# Side-chain swaps in a minibinder against a DinB family protein

The most distinctive residue of this site was a histidine on a target helix, met in the starting model by both an aromatic ring and a carboxylate from the binder. The target was a DinB family protein from Bacteroidota, and the sequence used may be one domain of it. Proteins of this family often hold a metal ion with a trio of histidines. Structures and binding verdicts alike were predicted by computer, not measured.

Target sequence: MNTNEFLASRLEEVFINGTWIANTNYKAQLQKLSWEKATEKIAGLNSVAALTFHINYYLNGILEAFKTGELTIKDQYSFEVKPINNQNQWNNLVETLLTNAERFIVAVSQMNDEILNSDFFDKKYGTYHRNIEGVIEHSYYHLGQIALINKLLTK

Starting binder, a minibinder: SFAEEIFNELRELLETVEPLIKDEKTKKELRKALEIIKKYLDSGKYNQVYRHSRRFLFQIFEVLNKR

Predicted structure:
């Protein structure tokens, strides 16, 4: 299996069809959730909706950087979720995340080793390979957090 | 960095859930686990930060589920 195919399959695992951490993935955790629970805040924790926005912020920002050549992500904006007041708004955020995950998987599957070993927009960020691994691991961390929050919400 | 963000989130998570944990031995074990993650972060061993952070989350999950 080529490096790009391996990275793309790991992204598909975390977002769409994987079971290795807590026997779950983003699609499974988010699609079963009402907007009321998604927006509920447990003291000191971001809501599931805020975490969903947070992951999508990075996916969308990187996808836009692939188009423009400029990485404009700012961590301070990564939790600026728009208000969610109904199920349709929540469903739209989930669909946007999953669509961007599919777009990111496709983009990664098309990267050859030359691209993967090159600088991720700026030398200070390291290689594409390193940053894609970072996205995978960051996404797994927040998946675990979402699963924990959902357990706390279910009584 | 993602590793730094994860550590900060784990610290806040422990602060939030620690009052729900009655067993002092368990609290001490979780604090030590967080300190180990901090040491990996400070030494730039980011793969170890990721691995131990996932284990830390599962430890918290198991503790809360046993209550």
């Amino acid at each position: 299996m080529n490096t790009n195919e391996f990275l793309a399959s790991r992204l598909e695992e975390v977002f769409i069809n994987g079971t290795w951490i807590a026997n779950t993935n983003y699609k499974a955790q988010l699609q079963k959730l009402s907007w009321e629970k998604a927006t509920e805040k447990i003291a000191g924790l971001n809501s599931v909706a805020a975490l969903t926005f947070h992951i999508n912020y990075y996916l969308n920002g990187i996808l836009e950087a692939f188009k423009t050549g400029e990485l404009t992500i700012k961590d301070q904006y990564s939790f600026e979720v728009k208000p969610i007041n109904n199920q349709n708004q929540w469903n739209n955020l989930v669909e946007t995340l999953l669509t961007n995950a599919e777009r990111f998987i496709v983009a990664v599957s098309q990267m050859n080793d030359e691209i993967l070993n090159s600088d991720f927009f700026d030398k200070k960020y390291g290689t594409y390979h390193r940053n894609i691994e970072g996205v995978i691991e960051h996404s797994y961390y927040h998946l675990g957090q979402i699963a924990l929050i959902n357990k706390l919400l279910t009584k | 960095s993602f590793a730094e963000e994860i550590f900060n989130e784990l610290r806040e998570l422990l602060e939030t859930v620690e009052p729900l944990i009655k067993d002092e031995k368990t609290k001490k074990e979780l604090r030590k686990a967080l300190e180990i993650i901090k040491k990996y972060l400070d030494s730039g061993k980011y793969n170890q930060v990721y691995r131990h952070s996932r284990r830390f989350l599962f430890q918290i999950f198991e503790v809360l589920n046993k209550r």

That histidine was the target's H138. Binder residue F2 packed against it along with target residues Y58, G134 and V135, while binder E5 hydrogen-bonded to H138 and its neighbors H54 and H142. Further along binder helix 1, I6, E9 and L10 lay against the target's Y141, and L13 reached L45 and L148. Binder helix 3 supplied Y46 against R130, Y50 against E137, R54 in a salt bridge with E137, L57 against Y141 and G144, and F61 against L148 and K151.

## 1. E5D, I6V, L13V

Three swaps fell on binder helix 1. E5 had hydrogen-bonded to the target's H54, H138 and H142, I6 had packed on Y141, and L13 had covered L45 and L148. Together, the swaps were computed to be unfavorable, and the starting design remained the running best. The model settled on no dependable placement for the new side chains. Both valines were smaller than the residues they replaced, so lost apolar contact is a possible reason, but the swaps were not separated.

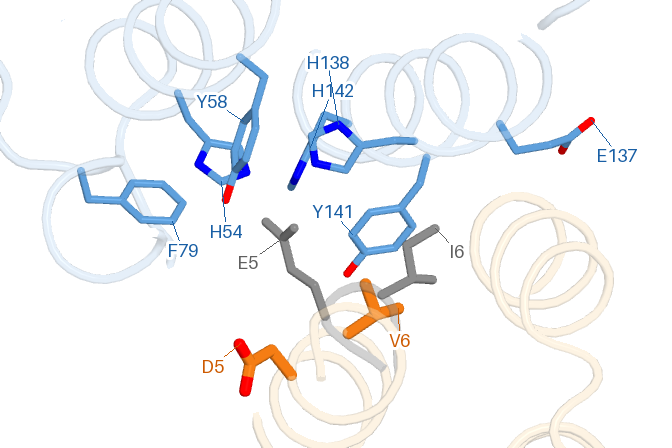
Close-up of E5D and I6V, with the old side chains gray, the new ones orange, and the target's H54, Y58, F79, E137, H138, Y141 and H142 blue. These views use one predicted model apiece and draw its polar contacts as dashes; the description keeps to bonds found in a majority of the models.

## 2. E5D, E9S

This variant again shortened E5, the partner of the target's three histidines, and replaced E9, which had rested on Y141. It was computed to be neutral, about level with the running best, and was not carried forward. D5 kept every contact E5 had made. S9 still packed on Y141 and added hydrogen bonds to Y141 and Q145, as a small polar residue can. Elsewhere, the S1 backbone hydrogen-bonded to D75 and L64 packed on L148. Why these gains brought no predicted benefit was not clear from the contacts.

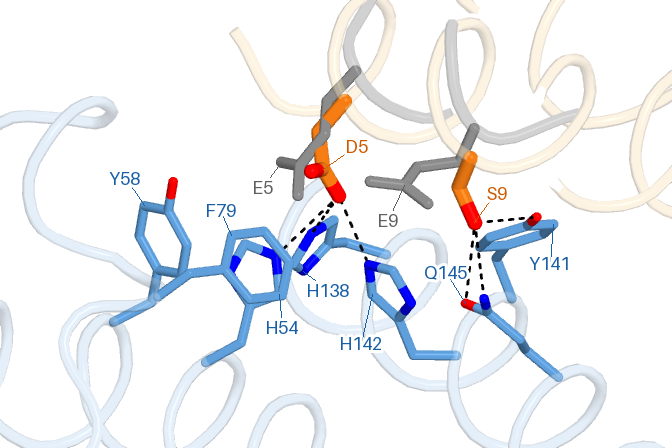
Close-up of E5D and E9S with the target's H54, Y58, F79, H138, Y141, H142 and Q145.

## 3. I6Q, L10R, I60L

I6 and L10 on helix 1 had both packed on the target's Y141, while I60 on helix 3 had only grazed L148. The combined swaps were computed to be strongly unfavorable, and the running best was unchanged. No trustworthy pose emerged for the variant. The long, charged side chain of R10 may have fitted poorly beside Y141, though the other two swaps could have contributed.

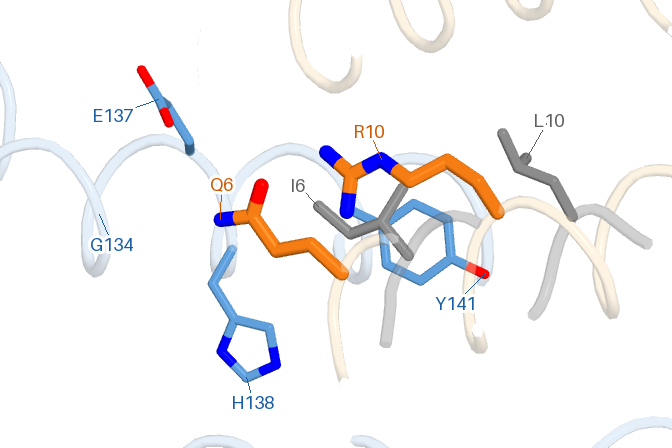
Close-up of I6Q and L10R with the target's G134, E137, H138 and Y141.

## 4. E9F, Y46S, L57F

E9 had packed on the target's Y141, Y46 on R130, and L57 on Y141 and G144. Replacing all three was computed to be unfavorable, so the running best stood. The new side chains could not be placed with confidence. Phenylalanine is bulkier than either residue it replaced here, and crowding around Y141 is one plausible reason; the loss of Y46 is another.

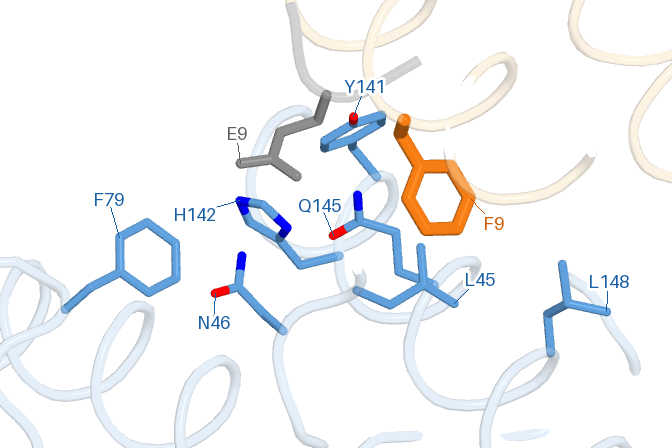
Close-up of E9F with the target's L45, N46, F79, Y141, H142, Q145 and L148.

## 5. F2L, E9T, L13F

All three positions sat on helix 1. F2 had packed on the target's Y58, G134, V135 and H138, E9 on Y141, and L13 on L45 and L148. The variant was computed to be unfavorable and was set aside. Its contacts could not be read reliably. L2 lacked the aromatic ring that had sat among Y58 and H138, which may have mattered, but the combination left each swap's share unknown.

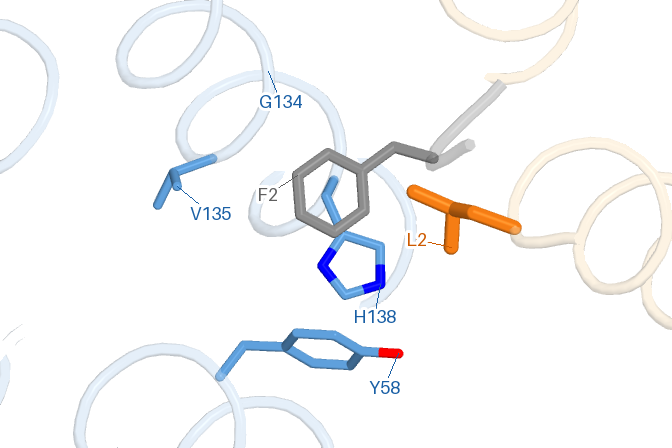
Close-up of F2L with the target's Y58, G134, V135 and H138.

## 6. F2Y, E5K, L57E

F2 had packed on Y58, G134, V135 and H138 of the target, E5 had hydrogen-bonded to H54, H138 and H142, and L57 had packed on Y141 and G144. This set was computed to be strongly unfavorable, leaving the running best in place. Again, no dependable pose was available. K5 put a positive charge where an acid had faced three histidines, a likely source of trouble, although not an isolated one.

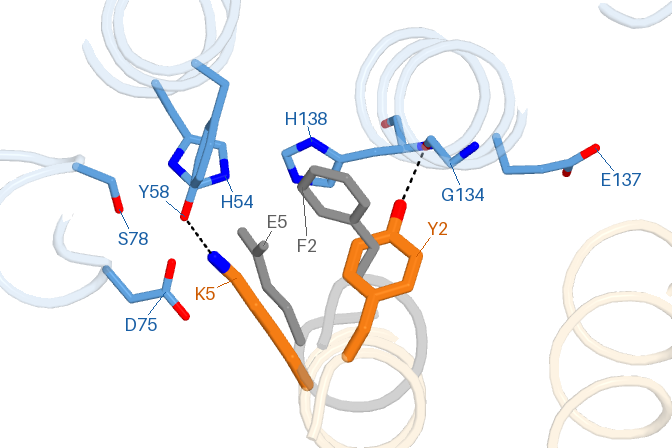
Close-up of F2Y and E5K with the target's H54, Y58, D75, S78, G134, E137 and H138.

## 7. L13V

This variant changed one residue: L13, on helix 1, which had packed on the target's L45 and L148. Alone, the swap was computed to be unfavorable, and L13 stayed. The position of V13 was too uncertain to assign contacts. Valine is smaller, so in this background it probably covered less of the two target leucines.

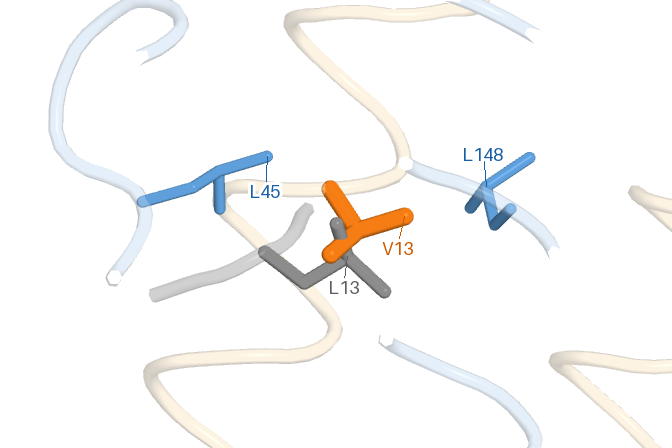
Close-up of L13V with the target's L45 and L148.

## 8. E5V, I6V, Y50K

E5 had hydrogen-bonded to the target's H54, H138 and H142, I6 had packed on Y141, and Y50 on helix 3 had packed on E137. The three swaps were computed to be unfavorable, and none was kept. The variant's own pose was too unsure to read. V5 had no polar group in its side chain to replace the hydrogen bonds of E5, which is a likely part of the cost. K50 carried a charge opposite to that of E137, yet the set still fell short.

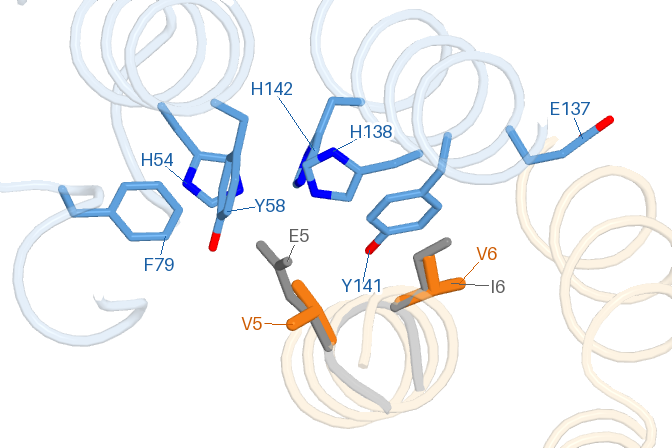
Close-up of E5V and I6V, the variant laid onto the earlier design's pose, with the target's H54, Y58, F79, E137, H138, Y141 and H142.

## 9. E9S, T16V, N65D

E9 had packed on the target's Y141. T16, lower on helix 1, had lightly met A43, G44 and L45, and N65 on helix 3 had come just within reach of K151. This variant was computed to be favorable and became the running best, carrying S9, V16 and D65 forward. S9 packed on Y141 and hydrogen-bonded to Y141 and Q145, V16 packed on A43 and L45, and D65 formed a salt bridge with K151. Each new side chain plausibly matched its neighbors in polarity or charge, but the gain belonged to the set.

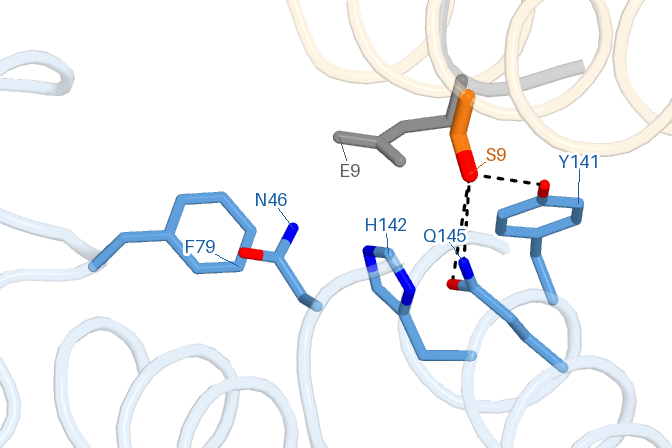
Close-up of E9S with the target's N46, F79, Y141, H142 and Q145.

## 10. L57Y

L57, on helix 3, had packed on the target's Y141 and G144. Its single swap to tyrosine was computed to be strongly unfavorable, and L57 was retained. No firm placement was found for Y57. Tyrosine is larger than leucine and carries a hydroxyl, so it may have been too bulky or too polar for this spot.

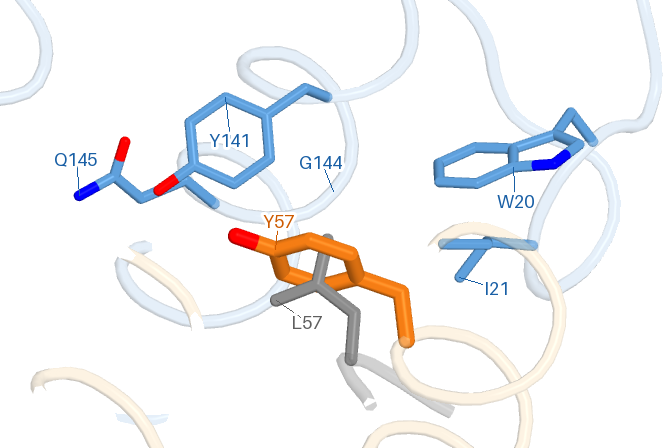
Close-up of L57Y with the target's W20, I21, Y141, G144 and Q145.

## 11. E5M, Y50H

In the running best, E5 hydrogen-bonded to the target's H54, H138 and H142 and packed on H54 and H138, while Y50 packed on E137. Changing both was computed to be strongly unfavorable, so both original residues stayed. The prediction gave no reliable view of the replacements. M5 lacked the carboxylate that had faced the histidines, a probable loss, but the share due to H50 could not be told.

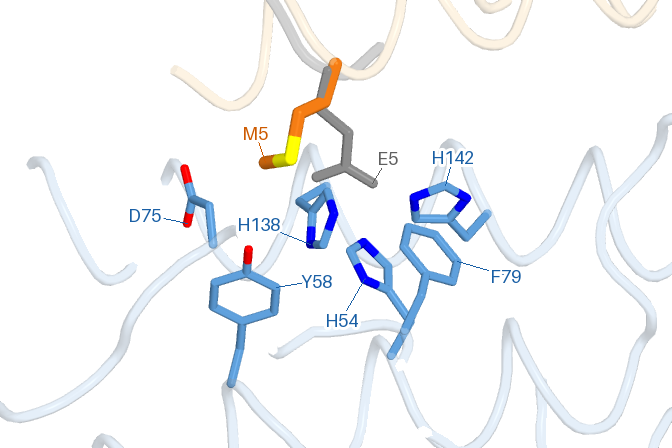
Close-up of E5M with the target's H54, Y58, D75, F79, H138 and H142.

## 12. Y50M, L64H

Both swaps were on helix 3, where Y50 had packed on the target's E137 and L64 on L148. The pair was computed to be strongly unfavorable and was not adopted. Neither new residue could be located with confidence. H64 placed a polar ring where an apolar side chain had met a target leucine, and M50 removed an aromatic ring; either change may have hurt.

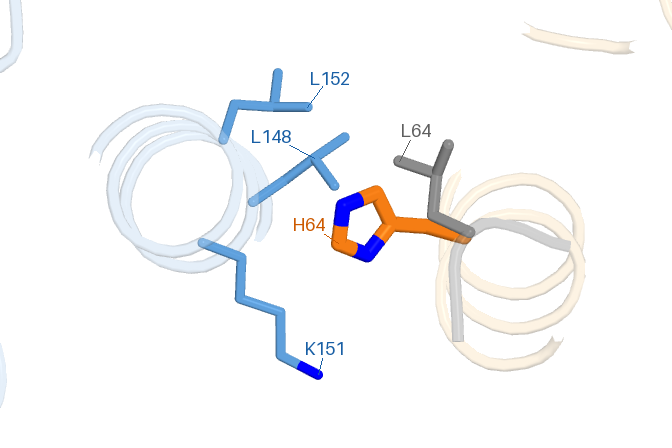
Close-up of L64H with the target's L148, K151 and L152.

## 13. Y50L

Here Y50, packed on the target's E137, was changed by itself. The swap was computed to be strongly unfavorable, and Y50 remained in the running best. L50 still packed on E137, while V16 lost its contact with A43. Those small differences did not account for so large a drop. Leucine lacks tyrosine's ring and hydroxyl, and one or both may have mattered.

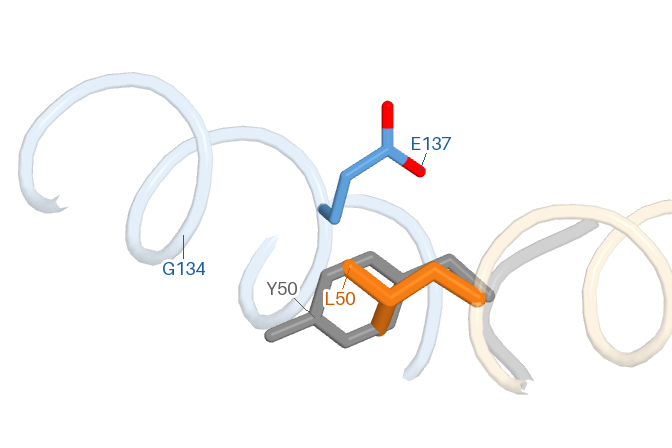
Close-up of Y50L with the target's G134 and E137.

## 14. L10S

L10, on helix 1, had packed on the target's Y141, and its backbone had hydrogen-bonded to the same residue. This single swap was computed to be favorable, and S10 entered the running best. The backbone hydrogen bond persisted, and S10 added one from its side chain to Y141. S53 newly packed on Y141, while S9 lost its hydrogen bond there and V16 its contact with A43. A small polar side chain probably suited the tyrosine, which has a polar hydroxyl of its own.

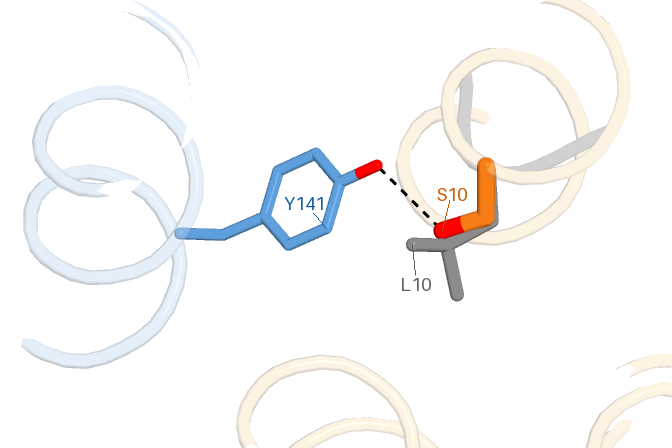
Close-up of L10S with the target's Y141.

## 15. N47Q

N47, on helix 3, had held no lasting contact with the target. Its swap was computed to be neutral, and N47 was kept for the time being. Q47 came only marginally into contact with the target's E133. Glutamine is longer than asparagine, which may explain the added reach, but so slight a contact gave little reason to expect a change.

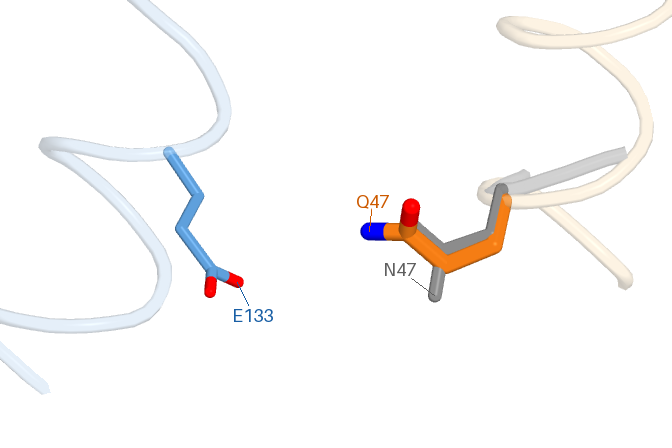
Close-up of N47Q with the target's E133.

## 16. S1K, F2Q, Y50N

S1 had lightly touched the target's D75, F2 had packed on Y58, G134, V135 and H138, and Y50 had packed on E137. The combination was computed to be strongly unfavorable, and the running best did not change. The variant's contacts could not be trusted. Q2 and N50 both replaced aromatic rings with polar amides, a likely loss of packing, though the two were not tested apart.

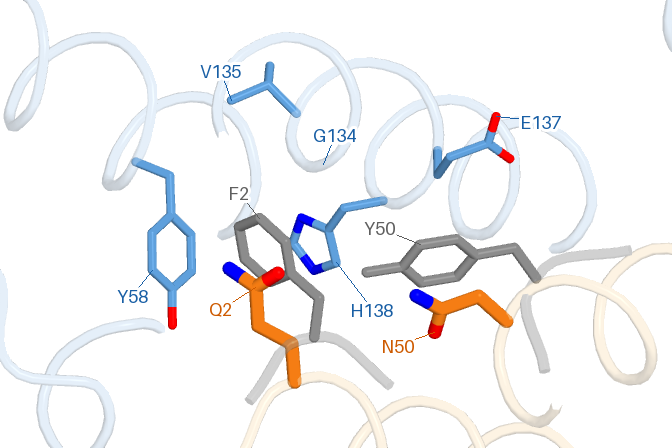
Close-up of F2Q and Y50N with the target's Y58, G134, V135, E137 and H138.

## 17. R54I, F58K, F61S

On helix 3, R54 had formed a salt bridge with the target's E137, F58 had packed on I21, and F61 had packed on A147, L148 and K151. The variant was computed to be favorable and became the running best, bringing in I54, K58 and S61. I54 packed on Y141, K58 had no lasting target contact, and S61 hydrogen-bonded to K151. Apolar contact with Y141 may have offset the lost salt bridge, but the three swaps shared the credit.

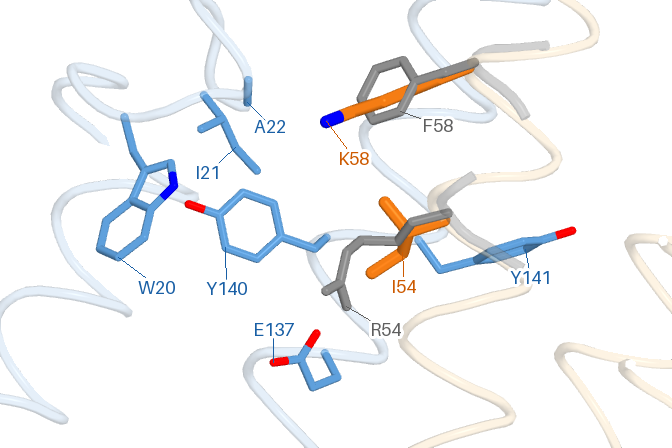
Close-up of R54I and F58K with the target's W20, I21, A22, E137, Y140 and Y141.

## 18. L13V, N47Q

In this background L13 packed only on the target's L45, and N47 had no lasting contact. The two swaps, each tried alone earlier in a different background, were together computed to be favorable, and V13 and Q47 joined the running best. V13 packed on Q145, Q47 lightly met E133, and L64 lost its contact with L152. With L148 no longer touched by L13, the smaller valine may have had less to give up. The contacts did not otherwise explain the gain.

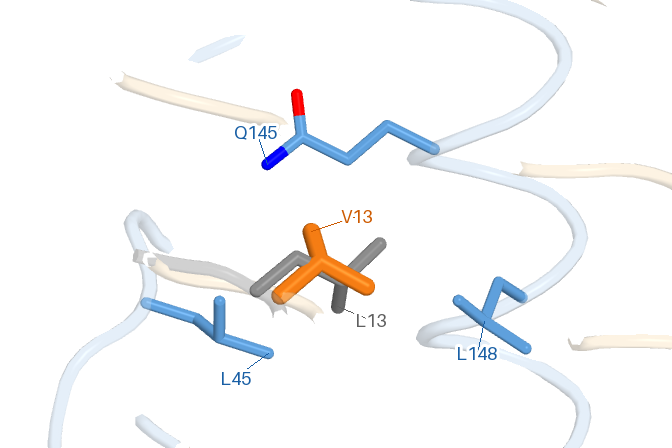
Close-up of L13V with the target's L45, Q145 and L148.

## 19. L57E, R67V

L57 had packed on the target's Y141, G144 and Q145, while R67, near the binder's end, had no lasting contact. The pair was computed to be unfavorable, and neither swap was kept. E57 held the same packing and hydrogen-bonded to Y141 and to the backbone of Q145. V67 grazed K155, V13 gained contact with L148, and L64 with L148 and L152. S9, however, lost its hydrogen bonds to Y141 and Q145. Placing a charge where leucine had packed may also have carried a cost.

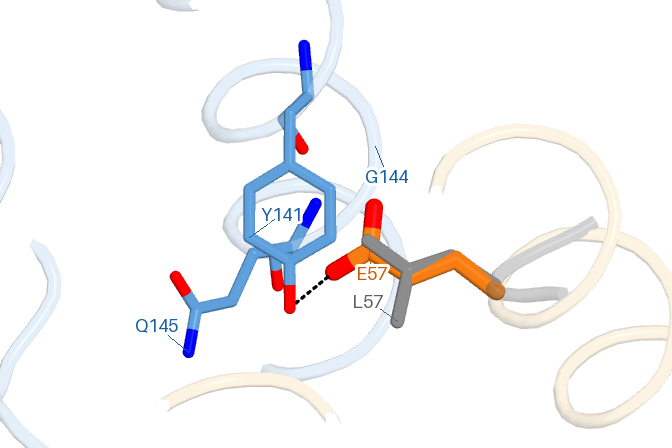
Close-up of L57E with the target's Y141, G144 and Q145.

## The overall best

The variant that paired L13V with N47Q was the overall best, and it was predicted to be far more favorable than the starting design.

Final binder: SFAEEIFNSSREVLEVVEPLIKDEKTKKELRKALEIIKKYLDSGKYQQVYRHSIRFLKQISEVLDKR

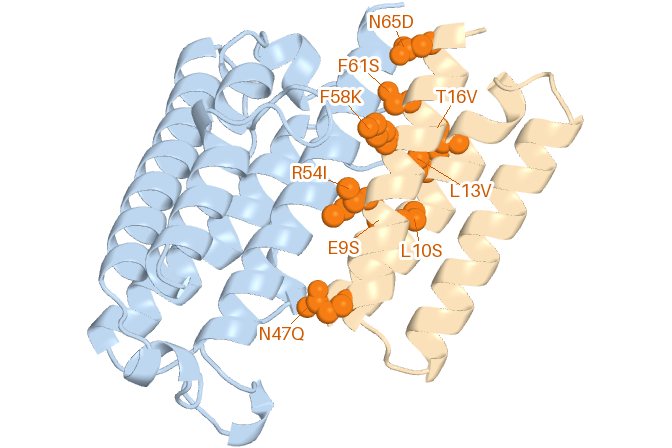
The whole final complex, with the target pale blue, the binder pale orange, and the side chains that differ from the start shown as orange spheres.

## What this target wants from a binder

The predictions favored an acid at binder position 5, facing the target's H54, H138 and H142. Glutamate served throughout, and aspartate kept its contacts in a neutral pair; lysine, valine and methionine appeared only in losing sets. Beside it, F2 and I6 were best left as they were, although no swap at either position was tested alone.

Around Y141, the predictions favored small polar residues on helix 1. Serine at position 10 had the clearest support, having been tested alone, while serine at 9 gained only as part of a set. Position 57 called for leucine: tyrosine failed alone, and phenylalanine and glutamate failed in company. Isoleucine at 54 also met Y141, with its share of the gain unproven.

Y50 was worth keeping against E137, since leucine alone cost heavily and no set that replaced the tyrosine succeeded. Near K151, D65 and S61 offered a salt bridge and a hydrogen bond, both from favorable sets. V16 suited the G44 and L45 edge on similar evidence. Position 13 depended on its surroundings: valine was unfavorable in the starting design but part of a favorable pair later.

The main things to avoid, on these predictions, were losing the acid at 5, replacing L57, and giving up the tyrosine at 50.